Swapping side chains on a nanobody against a phage chaperone

The target is a tail tape measure chaperone protein, or possibly one domain of it, from the tailed phages (Caudoviricetes). The site is a helical surface that mixes glutamates with nonpolar side chains, together with a loop near the end of the chain.

Target sequence: MKKQTKSFSIDLIIDGKKRKFTKKGVKVKTMRSILKYYRDMEEMTEAMARGEKVDDLAVLDSMIVLLVEIFEMPEVTFEAIENSIELEDISTILENILGTIMGVDESKEA

Starting nanobody: QWQLVESGGGLVQAGGSLRLSCTASGFDFDYLTMGWYRQTAGNEREWVAFITADGRTTYADSVKGRFTISRDNAKNTVYLQMNSLKPEDTAVYYCAARYVWSLRLSWGQGTPVTVSS

Folding the sequences together gives this model.
Amino acid sequence: MKKQTKSFSIDLIIDGKKRKFTKKGVKVKTMRSILKYYRDMEEMTEAMARGEKVDDLAVLDSMIVLLVEIFEMPEVTFEAIENSIELEDISTILENILGTIMGVDESKEA
Amino acid sequence: QWQLVESGGGLVQAGGSLRLSCTASGFDFDYLTMGWYRQTAGNEREWVAFITADGRTTYADSVKGRFTISRDNAKNTVYLQMNSLKPEDTAVYYCAARYVWSLRLSWGQGTPVTVSS
Repeated sequence: MKKQTKSFSIDLIIDGKKRKFTKKGVKVKTMRSILKYYRDMEEMTEAMARGEKVDDLAVLDSMIVLLVEIFEMPEVTFEAIENSIELEDISTILENILGTIMGVDESKEA
Repeated sequence: QWQLVESGGGLVQAGGSLRLSCTASGFDFDYLTMGWYRQTAGNEREWVAFITADGRTTYADSVKGRFTISRDNAKNTVYLQMNSLKPEDTAVYYCAARYVWSLRLSWGQGTPVTVSS
């Protein structure tokens, strides 16, 4: 894994106002959760390739839970994320944050 | 801008072998799961094989024991060695890529493989 030196952010609606939360780096515990998330995505991709159904709610919940853990801030809660982020955007937001944590140049995904 | 470029397709007699290659550019290859799908006219794309970023491989039942997926990270390239080819393997073969954190597949243009009886 590449050394992470960049910050990453999430915009949430808190008390009717848009707020930006910024962090740099993650603890070892959070990196373990990220790696487990990667493994779960691999297993899910294999299941989808075999024609098996995936649990969309479980996928959504896992993304939100991981975002909460990554930020470790009182204002960055499961409910705040659900209320602030459009359904069509959440996977892209998480993917960009994870790419930054892992040291991947996000412009390469365009 | 990313690209996935397949090569190595062609016409081969049943029982023969082909090796497909796919070169990925514009990605951080160390974080990609790479794969191969295939498609016949009038059908949906069928999964063939995946190789994870750390080298673990999985295969569709129809190709196990005959096809081998491998990767060369120094060359940003994934390979599909296809042995003991059957007419039923005739298809357009597509390279696929995704970052380990994403369910979204990126696709190549495809390379046709024809296995004659």

Residues are numbered sequentially along each chain, not by an antibody scheme. Every structure and outcome here is computed, and none has been measured in an experiment. Each round makes swaps in the working design, the best nanobody so far, whose binding loops are called CDR1, CDR2 and CDR3.

Problem 1. The swaps are T58->D in CDR2 and V100->M in CDR3. T58 rests against target E46, and V100 against target Y38. Is predicted binding better, worse or tied?

Solution. Worse, and the variant has no reliable pose. Aspartate may be repelled by target E46, though the methionine could also be responsible.

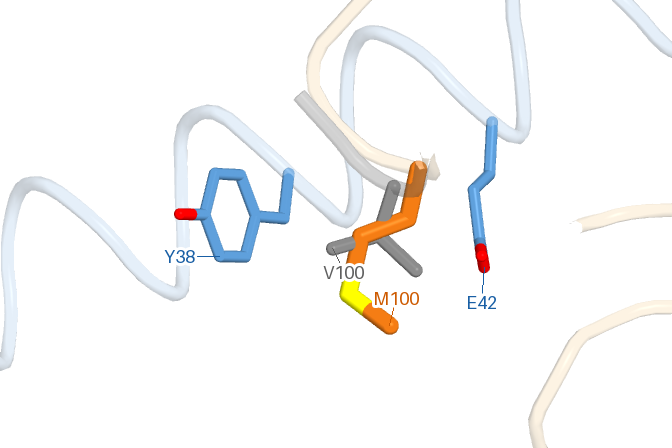
V100->M near target Y38 and E42, with the old side chain gray, the new one orange and the target's residues blue. Only one of the repeated predictions is pictured each time, with dashes for its possible hydrogen bonds; the description keeps to bonds found in a majority of the models.

Problem 2. T33 in CDR1 hydrogen-bonds to target E42, and T52 in CDR2 leans on the same glutamate. Should T33->D with T52->K be avoided?

Solution. Yes, predicted binding drops. The new contacts are uncertain, but an acid beside target E42 plausibly costs more than a nearby lysine can repay.

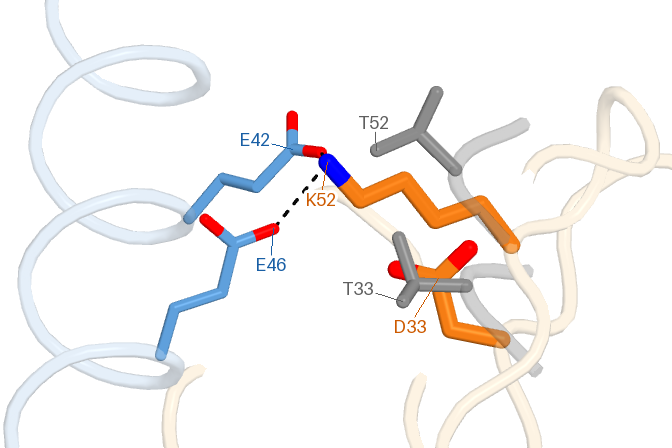
T52->K and T33->D with target E42 and E46.

Problem 3. D28 in CDR1 grazes target V104, while T33 bonds to target E42. Do D28->Y and T33->H weaken modelled binding?

Solution. Yes, they do, and no clear pose emerges. Histidine can form hydrogen bonds, but its ring may not fit where threonine's small hydroxyl sits.

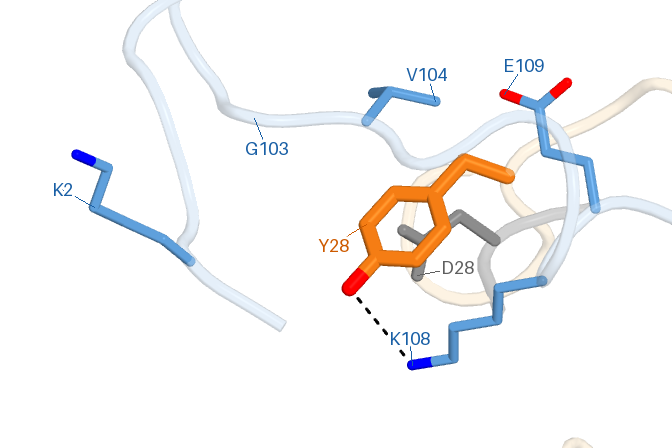
D28->Y with target G103, V104 and K108.

Problem 4. F50 in CDR2 lies across target T45, E46 and A49, and V100 meets target Y38. Do F50->Y and V100->W favor or disfavor binding?

Solution. They are predicted to disfavor it, leaving the nanobody's placement uncertain. Tryptophan may be too bulky beside target Y38, or the added hydroxyl may be costly to bury.

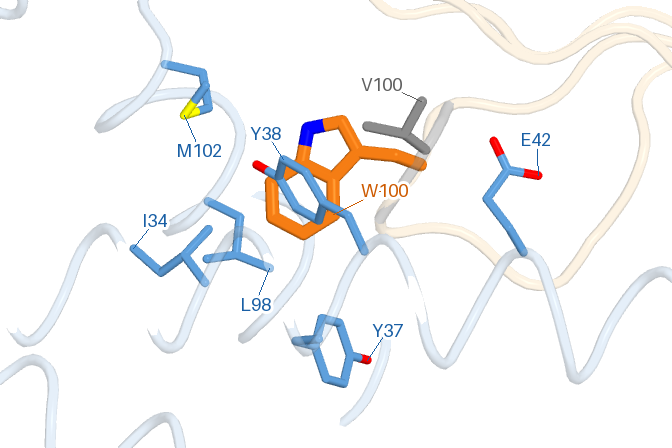
V100->W overlaid on the earlier pose, near target Y37, Y38 and M102.

Problem 5. F27 in CDR1 brushes target K108, and Y99 in CDR3 sits against target E109. What do F27->H and Y99->T do to affinity?

Solution. They lower predicted affinity. There is no dependable pose to inspect, but threonine may be too short to reach the target's loop as tyrosine does.

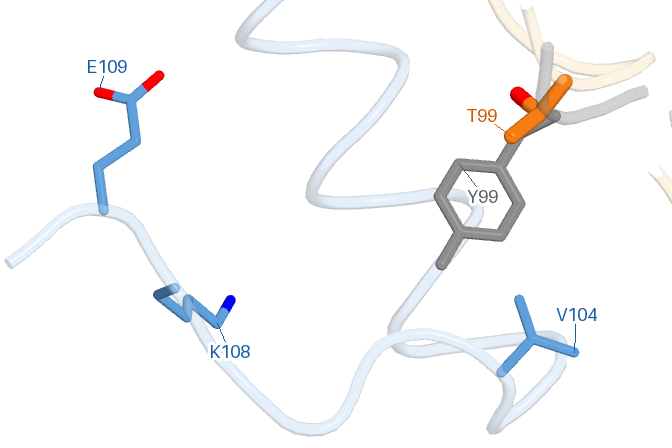
Y99->T with target V104, K108 and E109.

Problem 6. Y31 in CDR1 contacts target M102 and V104, while D54 in CDR2 has no steady partner. Is Y31->L with D54->R better, worse or a tie?

Solution. Worse in the prediction, with the contacts unresolved. Leucine is nonpolar like those target residues, but may cover them less well than a flat ring. The arginine's share is unknown.

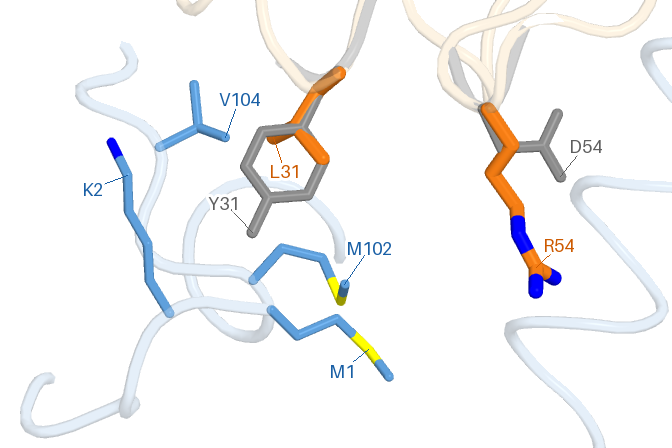
Y31->L and D54->R overlaid on the earlier pose, with target K2, M102 and V104.

Problem 7. In CDR3, R98 forms a salt bridge with target E42 and a hydrogen bond with target T45, while L103 nestles against target M41 and M44. Should R98->Y with L103->M be avoided?

Solution. Yes, predicted binding drops sharply, and no trustworthy pose remains. Removing a positive charge from this acidic surface is a likely cause, though the swaps cannot be separated.

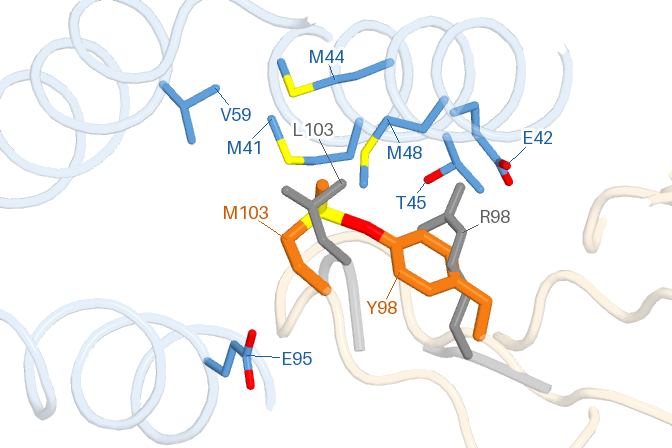
L103->M and R98->Y overlaid on the earlier pose, with target M41, E42, M44 and T45.

Problem 8. T33 hydrogen-bonds to target E42, as S102 in CDR3 does to target E95. Do T33->I and S102->G weaken binding?

Solution. Yes, modelled binding is weaker and the pose is uncertain. Both swaps remove a hydroxyl, probably leaving those glutamates less well satisfied.

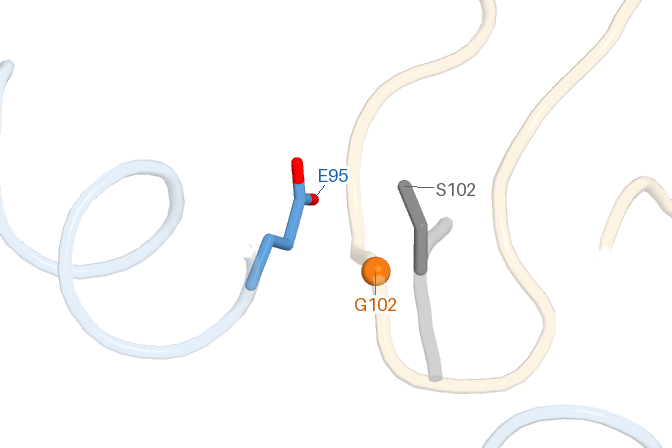
S102->G beside target E95.

Problem 9. D28 lightly touches target V104, and Y99 rests on target E109. Do D28->Q and Y99->K favor or disfavor binding?

Solution. They disfavor it in the prediction. Lysine looks a natural partner for glutamate, but without a settled pose the contacts offer no explanation. The starting nanobody is still the working design.

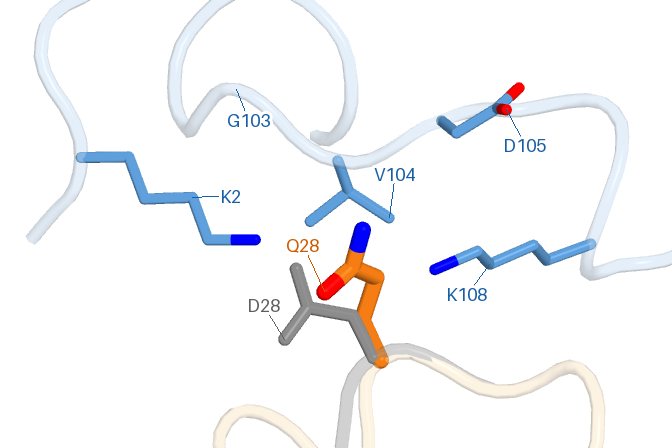
D28->Q overlaid on the earlier pose, near target V104, D105 and K108.

Problem 10. Y31 lies against target M102 and V104, and R56 in CDR2 forms a salt bridge with target E46. What do Y31->F and R56->K do to affinity?

Solution. They raise predicted affinity, and both join the working design. F31 keeps the same nonpolar partners and K56 keeps the salt bridge, while the nanobody's K64 comes close to the like charge of target R50. These contacts do not explain the gain, though a ring without a hydroxyl may suit the greasy patch better.

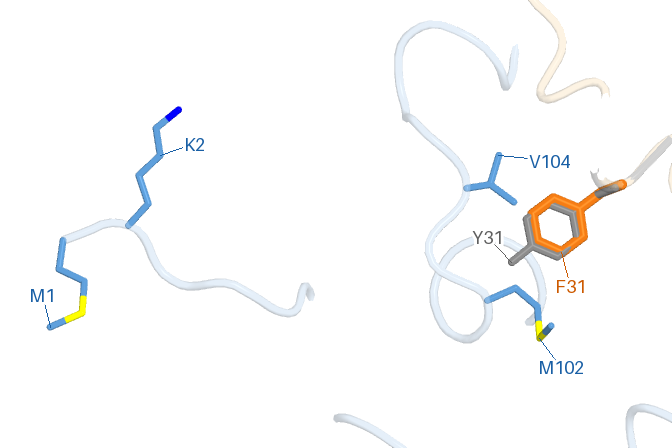
Y31->F with target K2, M102 and V104.

Problem 11. K56 pairs with target E46, and W101 in CDR3 sits among target Y38, E95, L98, G99 and V104. Is K56->Y with W101->Y better, worse or a tie?

Solution. Far worse by prediction, with no reliable pose, so neither is kept. One swap removes a charge and the other shrinks a broadly engaged ring, and either could be costly.

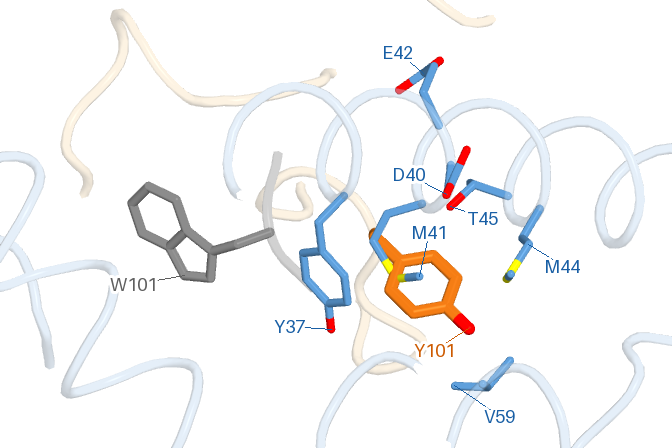
W101->Y overlaid on the earlier pose, with target Y37, M41 and M44.

Problem 12. In the working design, R98 touches and hydrogen-bonds to target T45, and V100 meets target Y38. Should R98->K with V100->I be avoided?

Solution. No, the pair greatly boosts predicted binding, and both are carried forward. K98 keeps hold of target T45 and adds a salt bridge to target E42, while I100 reaches both Y38 and E42 on the target.

Farther away, the backbones of nanobody G26 and F27 now hydrogen-bond to the backbones of target A110 and K108 respectively, and nanobody D28 bonds to the backbone of target D105. Nanobody T52 and S102 lose their packing against target E42 and E95. The swaps may together seat the nanobody so that CDR1 can grip the target's terminal loop.

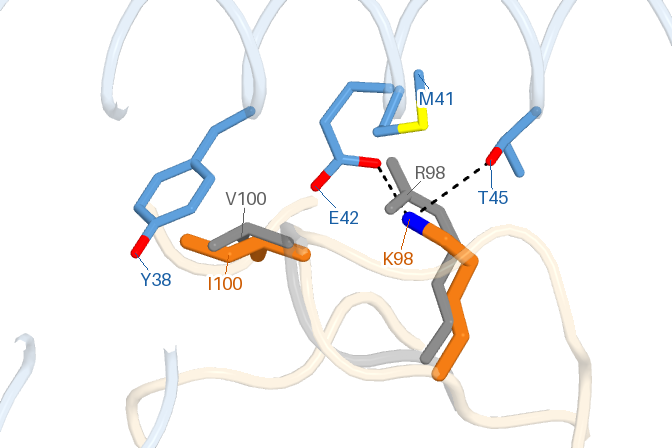
R98->K and V100->I with target Y38, M41, E42 and T45.

Problem 13. Y59 in CDR2 skims target R50, and K98 engages target E42 and T45. Do Y59->W and K98->R weaken binding?

Solution. Yes, predicted binding falls steeply. W59 still only skims target R50, while R98 holds target T45 without the salt bridge. Nanobody T52 returns to target E42, and CDR1 loses its hydrogen bonds to the terminal loop. This reverses much of round 12, which suggests that lysine matters at 98, although W59 cannot be cleared.

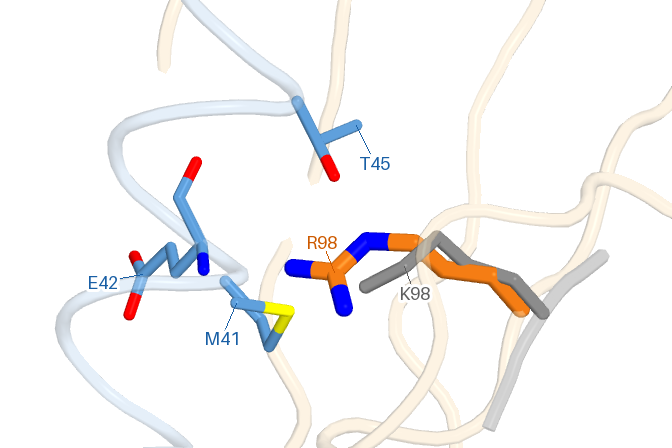
K98->R with target M41, E42 and T45.

Problem 14. K56 forms a salt bridge with target E46, and T58 now only grazes target E46 and R50. Do K56->R and T58->S favor or disfavor binding?

Solution. Neither, as predicted binding is about the same, and the working design stays as it is. R56 keeps the salt bridge and S58 still brushes target E46. Either positive side chain seems to serve at 56.

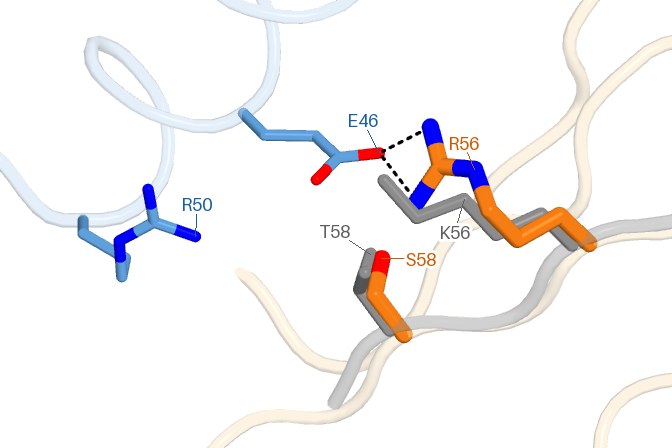
T58->S and K56->R with target E46 and R50.

Problem 15. F31 covers target M102, G103 and V104, and K98 holds target E42 and T45. What do F31->L and K98->R do to affinity?

Solution. They lower predicted affinity greatly and leave the pose unresolved. Each swap has appeared in a losing pair before, so the missing ring, the bulkier arginine or both may be responsible.

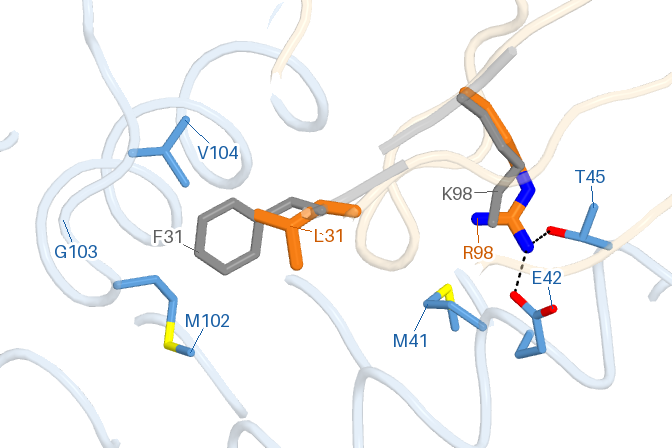
K98->R and F31->L with target E42, T45, M102 and V104.

Problem 16. D28 now bonds to the backbone of target D105 and forms a salt bridge with target K108. I100 sits against target Y38 and E42. Is D28->N with I100->M better, worse or a tie?

Solution. Far worse in the prediction. M100 keeps the same partners, but N28 merely grazes target V104, and nanobody G26, F27 and Y99 lose their hydrogen bonds to the terminal loop. Aspartate's charge plausibly helps hold that whole stretch in place, though methionine may contribute to the loss.

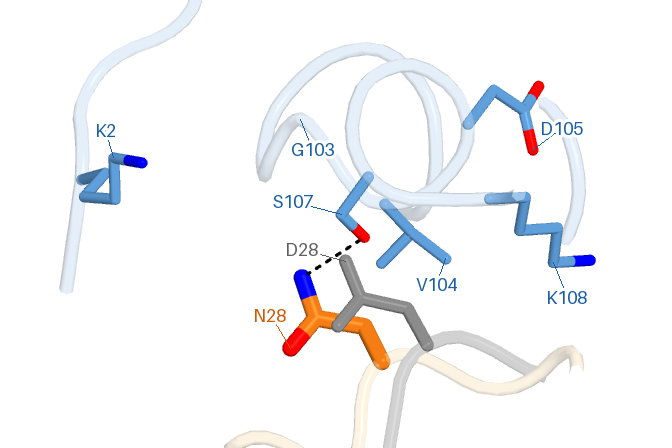
D28->N with target V104, D105 and K108.

Problem 17. G26 makes a backbone hydrogen bond with target A110, and I100 contacts target Y38 and E42. Do G26->L and I100->F favor or disfavor binding?

Solution. They strongly disfavor modelled binding. L26 rests on target E109 and A110 without the backbone bond. F100 keeps its neighbors, and nanobody S102 regains packing against target E95, but nanobody F50 loses it against target E46. Glycine's flexibility may be needed for the bond, or the larger ring may disturb the fit.

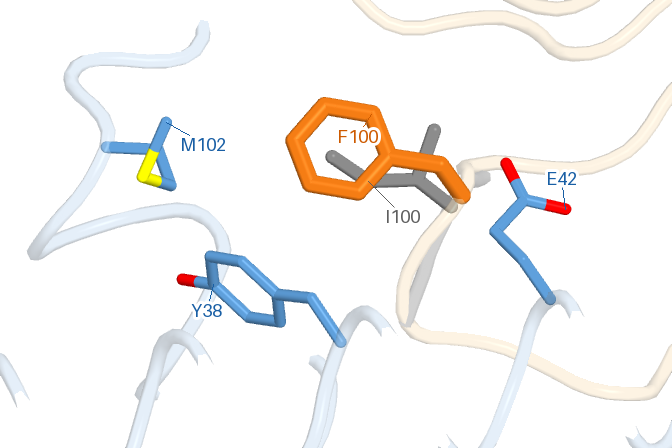
I100->F with target Y38, E42 and M102.

Problem 18. T33 hydrogen-bonds to target E42, and Y99 to target E109. Should T33->S with Y99->M be avoided?

Solution. Yes, predicted binding drops a long way. S33 preserves its bond, whereas M99 loses tyrosine's and just brushes target V104. Nanobody W101 gains contact with target Y37, and nanobody F50 loses its packing against target E46. The missing tyrosine hydroxyl is the more obvious suspect, though threonine's methyl group may matter too.

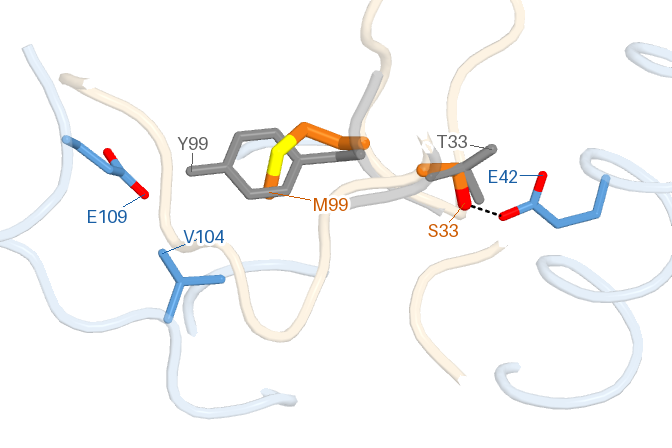
T33->S and Y99->M with target E42, V104 and E109.

The best design overall is the one from round 12, carrying Y31->F, R56->K, R98->K and V100->I. It is predicted to bind far better than the start, with a confidently modelled interface.

Final nanobody: QWQLVESGGGLVQAGGSLRLSCTASGFDFDFLTMGWYRQTAGNEREWVAFITADGKTTYADSVKGRFTISRDNAKNTVYLQMNSLKPEDTAVYYCAAKYIWSLRLSWGQGTPVTVSS

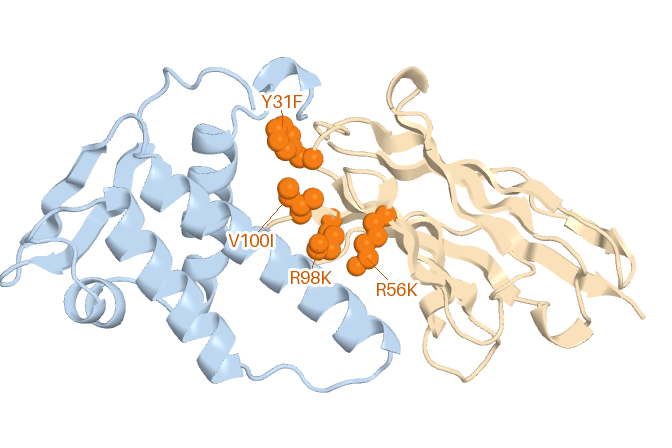
The final complex, with the target pale blue, the nanobody pale orange and the side chains that differ from the start as orange spheres.

Because the swaps come in pairs, what this target wants at any single position is an inference. On its acidic helix, the predictions favor lysine at nanobody position 98 and threonine at 33 for target E42, and either lysine or arginine at 56 for target E46. Around these they favor nonpolar packing from phenylalanine at 31, isoleucine at 100 and tryptophan at 101. The nanobody's W47, F50 and L103 extend that packing, while its S102 and R104 give target E95 polar partners.

Along the target's terminal loop, the predictions favor backbone bonds from nanobody G26 and F27, a negative charge at 28 for target K108, and tyrosine at 99 for target E109. They argue against arginine or tyrosine at 98, methionine or aromatic rings at 100, leucine at 26 or 31, and a smaller ring at 101. They also discourage removing the charges and hydroxyls that meet the target's glutamates.